User: The target is a HEAT repeat domain-containing protein from Paenibacillus, and the binder is a small designed protein. Everything said here about structures and effects is a structural model's computed prediction: likely, perhaps, but not verified by any measurement.
Target sequence: MDLMHLEQALVSGSQDEASAAISEVSRCNNKEVALILIYHLKNTENKILRNEIALALSDIRDPAAVEPIIDLLKNPKTLGSRGSLLYALRPFDYSSHLELLIDFVINGNFEVRHEANYLLQQLDIRIPENLINKIKKSIDDYEDRIDLLLETLSQFENEK
Starting binder sequence: MTMIEEIQYLVYMAKDPREALKELRRLQEEYKKKPSTEENQEILVELKFGIKPTEDKIEELERAAQ

The predicted pose of the binder on its target:
Amino acid sequence: MDLMHLEQALVSGSQDEASAAISEVSRCNNKEVALILIYHLKNTENKILRNEIALALSDIRDPAAVEPIIDLLKNPKTLGSRGSLLYALRPFDYSSHLELLIDFVINGNFEVRHEANYLLQQLDIRIPENLINKIKKSIDDYEDRIDLLLETLSQFENEK
Amino acid sequence: MTMIEEIQYLVYMAKDPREALKELRRLQEEYKKKPSTEENQEILVELKFGIKPTEDKIEELERAAQ
């Protein structure tokens, strides 16, 4: 494994070259590899590479990756491409980020809410009452939306 | 339903992840042969990132059965 090759592949811009280099190093438990990957995770504008780097860091299992991945999940630039970032958290201790995961279940798209729910189901911890109440409030809000949709549907179907 | 939504459904909602994995791999081989349009590339990306979670789900179920 050549760290200079990894860095050049990530900088080169070739999708296939970068993907191959990331895949090769994901089998190595090396702190230097993790540092290079974290730097590029934070700085790449390529959503495919970003997801591949996150998955490689997940395979490497260096816990230094957790907060950078969490920071990306909060960044608007990752909207629409968060499923792999959430998946990458699976081998780590993400238990300090309960509210973020709950927010993703409440408001996330299909992939995001399902992966966030999986992460929550793996935790064996007590959920704070304020977060339970947040979930209950969200359920009430969705029930109101369902009632309004049923009313709307009834209005248009009854015109037959 | 879009192809992206169908892939996500296979990854997260399929009752039989072994059948889901077979279908994901079949779709991946099919789309590798298609013209390299932006749409087809996005589908290949979704397939790429869907296969690993599905494999992990199978492994998890096999471990739980032991």
Step 1 makes two replacements in the binder: alanine 14 to glycine, in a loop, and phenylalanine 49 to histidine, in helix 3. What do they do?

Expert: Together they are predicted to bind more weakly than the starting design, which stays the current lead. Binder Phe49 packs on the target's Asn51, Glu52 and Leu55, while Ala14 has no steady contact. The model places neither new side chain reliably, so the contacts don't explain the result, and the two effects can't be separated.

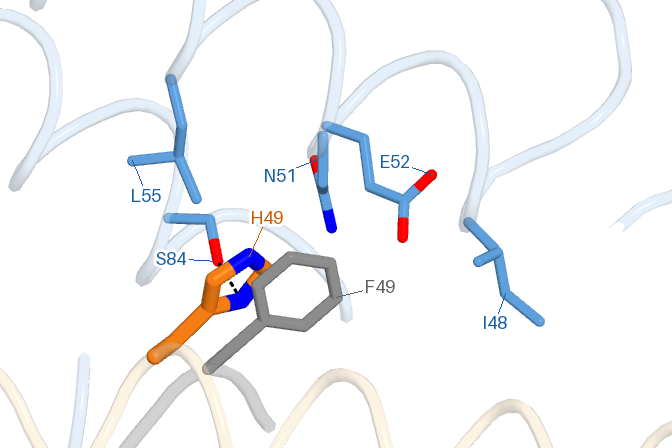
Close-up of phenylalanine 49 to histidine, old side chain gray, new one orange and target residues blue, with the target's Ile48, Asn51, Glu52, Leu55 and Ser84 drawn. Dashes in these pictures mark polar contacts in a single prediction; a bond that most other predictions lack is treated as absent in the text.

User: Step 2 replaces glutamate 60 with isoleucine, near the end of helix 3. How does it fare?

Expert: It is expected to hurt, so the current lead is unchanged. Binder Glu60 hydrogen-bonds to the target's Tyr118 and packs against it. Isoleucine has no reliable position in the model. Its side chain can't form a hydrogen bond, which probably accounts for some of the loss.

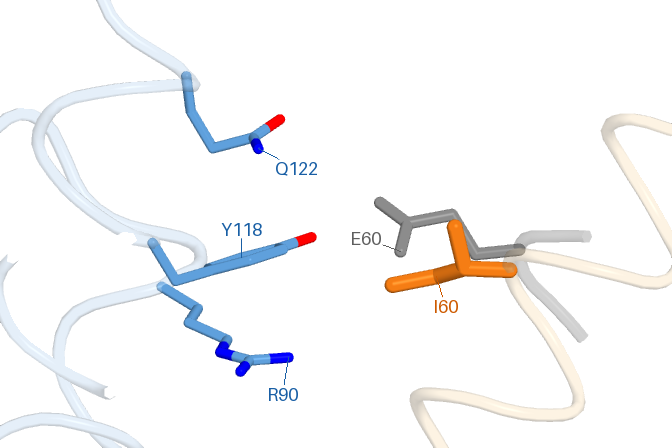
Close-up of glutamate 60 to isoleucine, with the target's Arg90, Tyr118 and Gln122 drawn.

User: Step 3 returns to position 49 and replaces phenylalanine with glutamine. Does a polar, non-aromatic side chain suit that spot?

Expert: Not by this prediction: the replacement is expected to give a weaker binder, and Phe49 stays. Phe49 lies against the target's Asn51, Glu52 and Leu55, and the model finds no dependable placement for glutamine. One likely reason is that glutamine is less hydrophobic and gives up favorable packing.

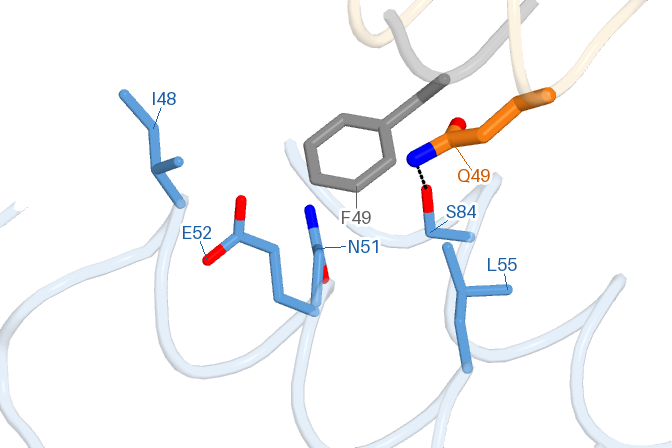
Close-up of phenylalanine 49 to glutamine, with the target's Ile48, Asn51, Glu52, Leu55 and Ser84 drawn.

User: Step 4 is tyrosine 12 to phenylalanine, in helix 1. That removes only a hydroxyl. Does it matter?

Expert: It is predicted to be neutral, and the current lead keeps its tyrosine. Tyr12 packs on the target's Phe110, Glu111, His114 and Glu115, and hydrogen-bonds to Glu115. Phenylalanine keeps the first three packing contacts but loses both contacts with Glu115. Away from the replacement, binder Glu60 also loses its hydrogen bond to Tyr118. The aromatic ring they share probably supplies most of what this position needs.

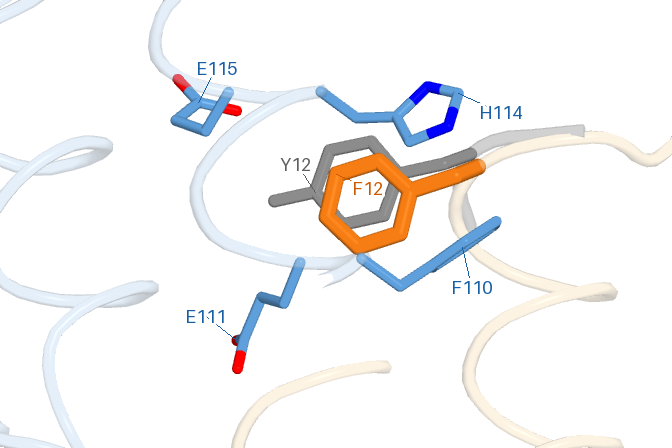
Close-up of tyrosine 12 to phenylalanine, with the target's Phe110, Glu111, His114 and Glu115 drawn.

User: Step 5 pairs glutamine 8 to arginine, in helix 1, with lysine 52 to serine, in helix 3. What happens?

Expert: The pair is predicted to destabilize the complex, and neither replacement is kept. Arg8 gains a good deal on paper: it still packs on the target's Phe110, adds a salt bridge and packing with Glu111, and hydrogen-bonds to the backbone of Gly80. Ser52 keeps the packing on Tyr87 that Lys52 had. Elsewhere, binder Asp56 gains packing on Tyr87, while Tyr12 loses its packing on Phe110. The contacts leave the overall loss largely unexplained, and it can't be assigned to either replacement.

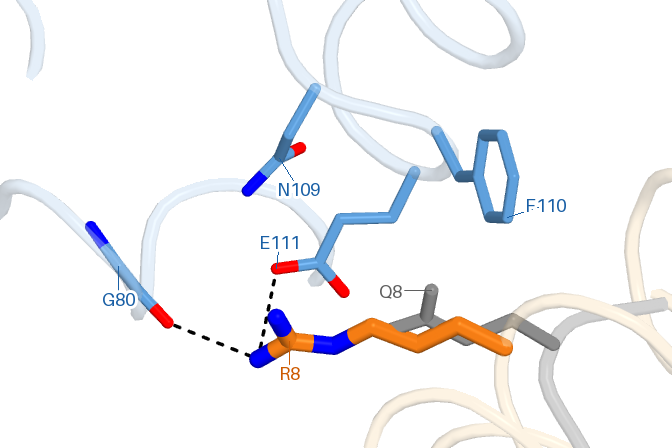
Close-up of glutamine 8 to arginine, with the target's Gly80, Asn109, Phe110 and Glu111 drawn.

User: Step 6 replaces lysine 48 with arginine, in helix 3. Both are positively charged. Is there a difference?

Expert: No real one: it is predicted to be neutral, so lysine remains. Binder Lys48 packs on the target's Glu52 and forms a salt bridge with it. Arginine keeps the salt bridge and adds a hydrogen bond to Ser19, while the distant hydrogen bond from Glu60 to Tyr118 disappears. The preserved positive charge is the likely reason so little changes.

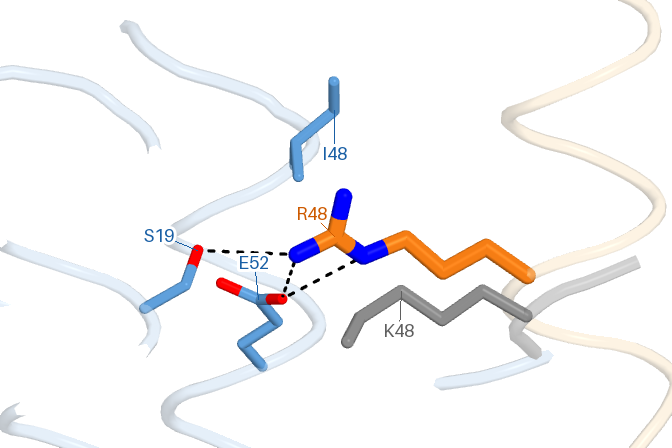
Close-up of lysine 48 to arginine, with the target's Ser19, Ile48 and Glu52 drawn.

User: Step 7 makes two replacements in helix 3: glutamate 46 to lysine and proline 53 to valine. What do they do?

Expert: Together they are expected to give a much stronger binder. Both are carried forward, making this the new current lead. Binder Glu46 sits close to the target's Glu111, like charge facing like; Lys46 forms a salt bridge with it instead. Val53 keeps proline's packing on Tyr87. Nearby, binder Gln41 now packs on Gln15, and Glu42 pairs with Lys47 and packs on Ile48. Some contacts go: Met13 with His114, and Phe49 with Asn51 and Glu52. The charge reversal is a plausible contributor, but the pair was not tested separately.

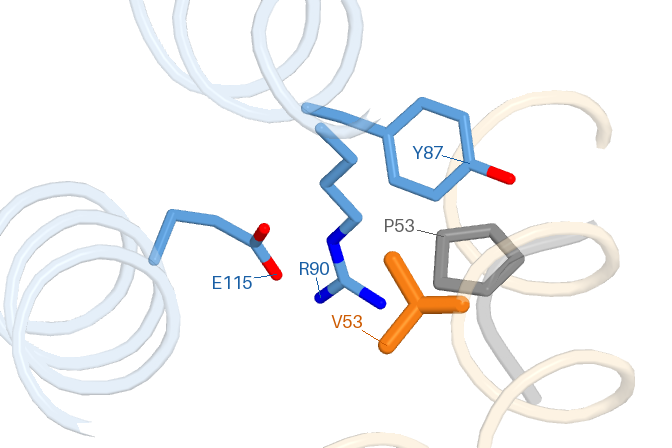
Close-up of proline 53 to valine, with the target's Tyr87, Arg90 and Glu115 drawn.

User: Step 8 combines methionine 13 to glutamate, in helix 1, with phenylalanine 49 to tyrosine. How does that compare?

Expert: It is predicted to bind more weakly than the current lead, so Met13 and Phe49 both stay. Glu13 still packs on the target's Phe110. In the new lead, Phe49 touches Leu55, Gly83, Ser84, Tyr87, Glu111 and Glu115; Tyr49 keeps only Gly83, Ser84 and Tyr87. Binder Tyr12 also loses packing on Glu115, though Glu42 gains some on Lys47. The thinner packing at 49 may contribute, but the shares of the two replacements are unknown.

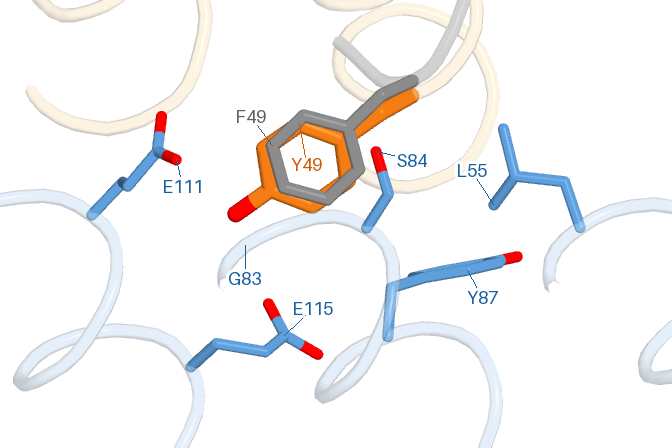
Close-up of phenylalanine 49 to tyrosine, with the target's Leu55, Gly83, Ser84, Tyr87, Glu111 and Glu115 drawn.

User: Step 9 replaces lysine 48 with isoleucine. Can a greasy side chain take over there?

Expert: It is expected to hurt, and lysine stays. In the current lead Lys48 packs on the target's Leu55; Ile48 of the binder packs on the target's own Ile48 and on Glu52 instead. Other binder residues gain contacts: Glu38 pairs with Lys47, Leu44 packs on Ile48 and Val45 on Lys47. Tyr12 loses Glu111 and Glu115, and Gln41 loses Gln15. A likely factor is the loss of positive charge beside the acidic Glu52.

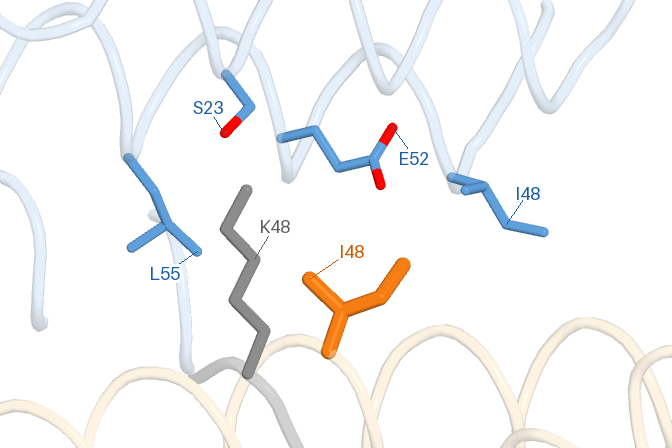
Close-up of lysine 48 to isoleucine, with the target's Ser23, Ile48, Glu52 and Leu55 drawn.

User: Step 10 puts phenylalanine 49 to tyrosine together with lysine 52 to serine, both in helix 3. What is the result?

Expert: The pair is predicted to be strongly deleterious, and neither is adopted. Tyr49 gains a hydrogen bond to the target's Glu111 and keeps packing on Leu55, Gly83, Ser84 and Tyr87, but loses Glu115, as does binder Tyr12. Lys52 packs on Leu55 and Tyr87 and pairs with Asp59; Ser52 keeps only Tyr87. Losing that salt bridge probably matters, though the pair can't be split.

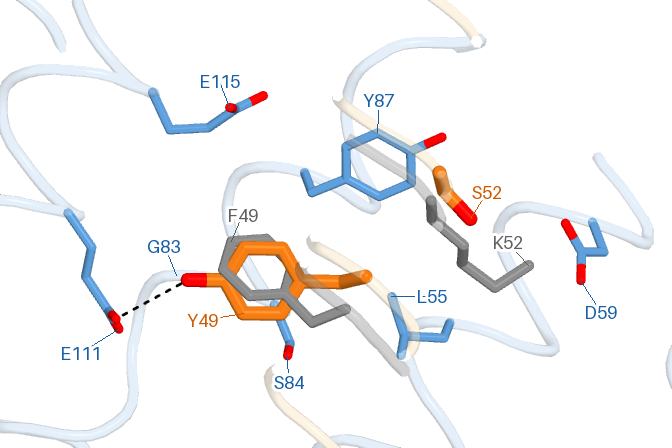
Close-up of phenylalanine 49 to tyrosine and lysine 52 to serine, with the target's Leu55, Asp59, Gly83, Ser84, Tyr87, Glu111 and Glu115 drawn.

User: Step 11 changes lysine 46 to serine and valine 53 to phenylalanine. Does the larger side chain make up for the lost charge?

Expert: No, the two together are predicted to bind far more weakly, so Lys46 and Val53 remain. Ser46 has no steady contact in place of the salt bridge to the target's Glu111. Phe53 reaches more of the target, packing on Tyr87, Arg90, Glu115 and Tyr118, and binder Gln8 gains Glu111. Meanwhile Phe49 loses Ser84 and Glu115. The missing salt bridge is a reasonable suspect, but Phe53 may share the blame.

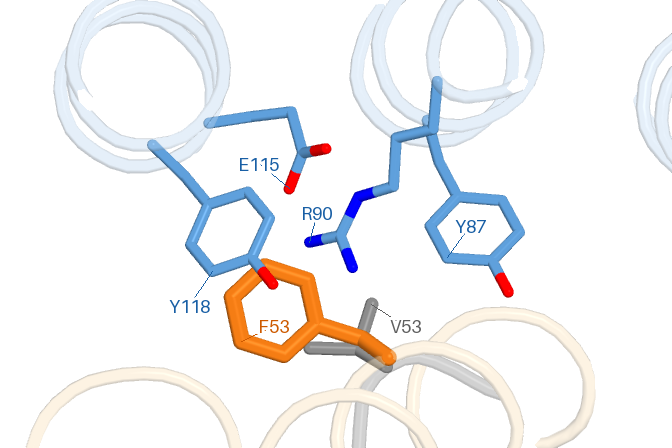
Close-up of valine 53 to phenylalanine, with the target's Tyr87, Arg90, Glu115 and Tyr118 drawn.

User: Step 12 is glutamate 42 to asparagine, in helix 3. Is its negative charge needed?

Expert: Apparently not: the replacement is predicted to make little difference, and glutamate stays in the current lead. Glu42 forms a salt bridge with the target's Lys47 and packs on Ile48. Asparagine, being uncharged, loses the salt bridge but keeps the packing, which may be enough here.

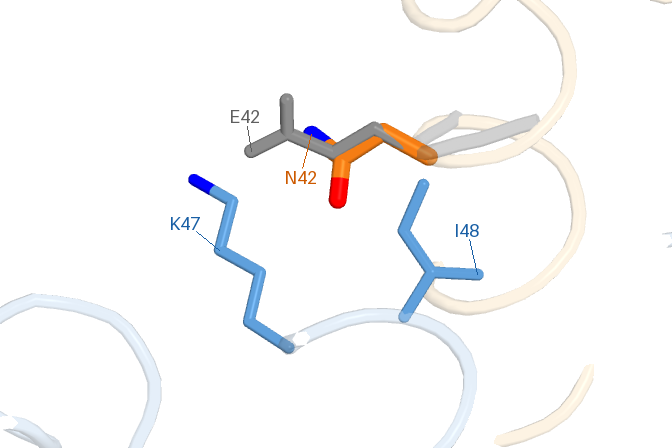
Close-up of glutamate 42 to asparagine, with the target's Lys47 and Ile48 drawn.

User: Step 13 replaces lysine 52 with valine, this time on its own. What does that show?

Expert: It is predicted to destabilize the complex, so Lys52 is retained. Valine still packs on the target's Tyr87 but loses Leu55 and the salt bridge with Asp59. Binder Gln41 also loses Gln15, and Glu42 loses Lys47 and Ile48. Valine's lack of charge is a likely cause, since it cannot pair with Asp59.

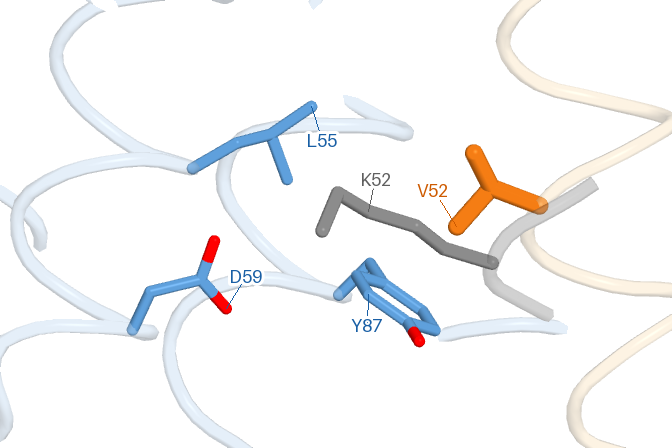
Close-up of lysine 52 to valine, with the target's Leu55, Asp59 and Tyr87 drawn.

User: Step 14 joins glutamate 38 to aspartate with phenylalanine 49 to leucine, both in helix 3. Does the ring at 49 matter?

Expert: The pair is predicted to be neutral, and the current lead keeps Glu38 and Phe49. At 38, either acid only grazes the target's Ile48. Leu49 retains Leu55, Gly83, Ser84, Tyr87 and Glu111, losing only Glu115. Leucine is also hydrophobic, which probably helps it stand in for phenylalanine, although a small effect from position 38 could be hidden.

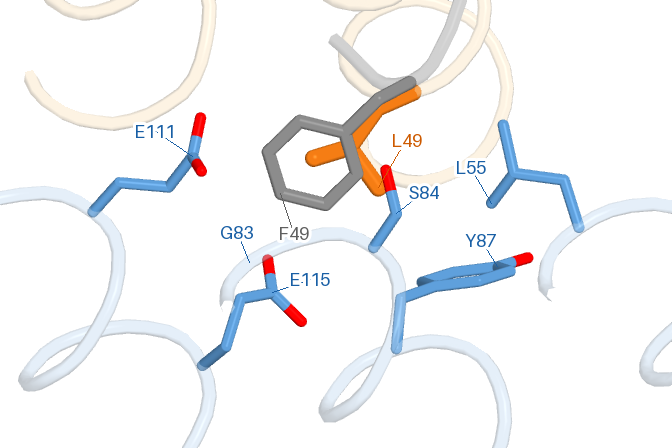
Close-up of phenylalanine 49 to leucine, with the target's Leu55, Gly83, Ser84, Tyr87, Glu111 and Glu115 drawn.

User: Step 15 replaces phenylalanine 49 with histidine, now alone and beside Lys46 and Val53. How does it do?

Expert: It is expected to help, and His49 is carried forward in a new current lead. Histidine keeps packing on the target's Gly83, Tyr87, Glu111 and Glu115, gives up Leu55, and adds hydrogen bonds to Ser84, Glu111 and Glu115. A polar ring that can both pack and hydrogen-bond plausibly suits this mixed surface. Step 1 paired histidine with Gly14 in a different background, so the two results need not conflict.

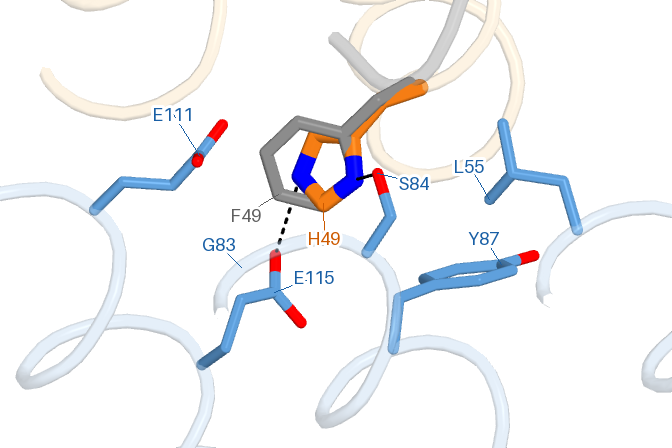
Close-up of phenylalanine 49 to histidine, with the target's Leu55, Gly83, Ser84, Tyr87, Glu111 and Glu115 drawn.

User: Step 16 shortens glutamate 60 to aspartate. Is the acid still long enough?

Expert: It seems so: the change is predicted to be neutral, and Glu60 stays. Aspartate keeps the hydrogen bond to the target's Tyr118 but loses the packing against it. Retaining the acidic group probably explains the small effect.

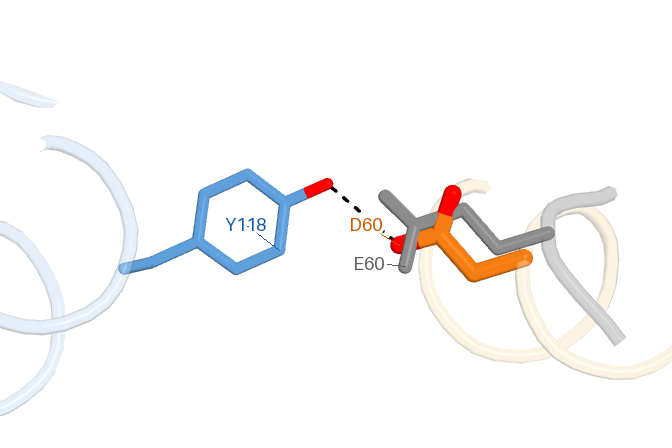
Close-up of glutamate 60 to aspartate, with the target's Tyr118 drawn.

User: Step 17 replaces tyrosine 12 with lysine. Could a positive charge work near Glu111 and Glu115?

Expert: It is predicted to bind far more weakly, so Tyr12 remains. Lys12 still packs on the target's Phe110 and His114 but loses Glu111 and Glu115, including the hydrogen bond to Glu115, and forms no salt bridge. Binder His49 loses packing on Glu115 too. Losing the aromatic ring is the likely main cost.

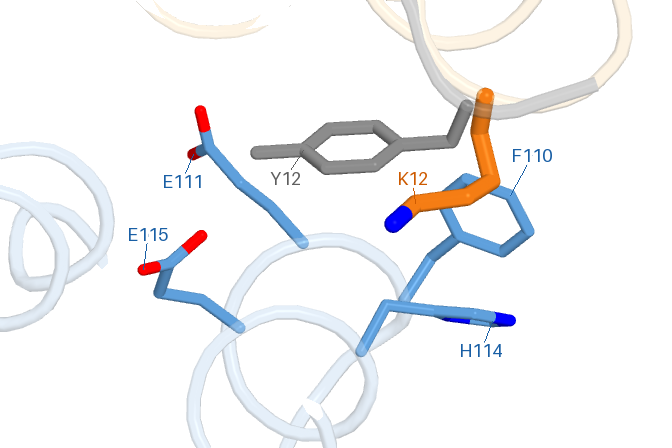
Close-up of tyrosine 12 to lysine, with the target's Phe110, Glu111, His114 and Glu115 drawn.

User: That was the last step. Which design is best overall, and what sets it apart?

Expert: The lead from step 15 is best, and it is predicted to bind much more tightly than the starting design. It carries three replacements: glutamate 46 to lysine, phenylalanine 49 to histidine and proline 53 to valine.
Final binder sequence: MTMIEEIQYLVYMAKDPREALKELRRLQEEYKKKPSTEENQEILVKLKHGIKVTEDKIEELERAAQ

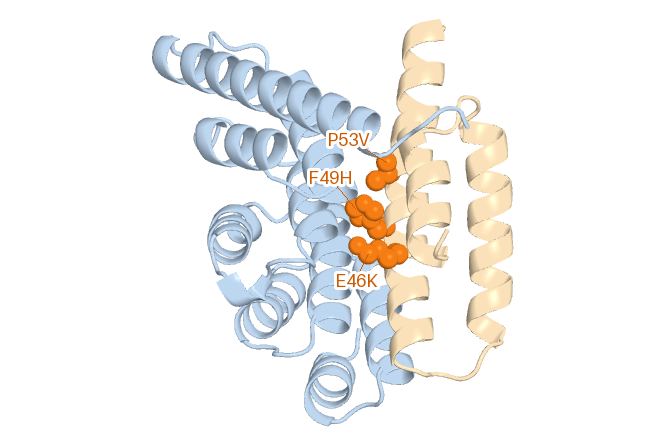
The whole final complex, target pale blue and binder pale orange, with the side chains that differ from the start, at 46, 49 and 53, as orange spheres.

User: So what does this target want from a binder?

Expert: The predictions favor matching its charges along helix 3 while keeping an aromatic anchor in helix 1. At binder position 12, an aromatic side chain suits the surface around Phe110 and His114: tyrosine and phenylalanine rank alike, and lysine does far worse. Position 48 wants a positive charge near Glu52, from lysine or arginine, rather than isoleucine. Lysine at 52 can pair with Asp59, and valine there is expected to hurt. Lysine at 46 faces Glu111 well, though it was only ever changed along with position 53, where valine is the best partner seen.

Position 49 is subtler. Histidine is favored beside Lys46 and Val53, leucine roughly matches phenylalanine, and glutamine and the tyrosine pairs fare worse, so neither hydrophobicity nor hydrogen bonding alone predicts success. Position 60 wants an acid to reach Tyr118, while 42 tolerates losing its charge. What to avoid, then, is a greasy side chain where a charge is doing work, and the assumption that more contacts mean tighter binding: Arg8 and Phe53 both added contacts in pairs that were predicted to be worse.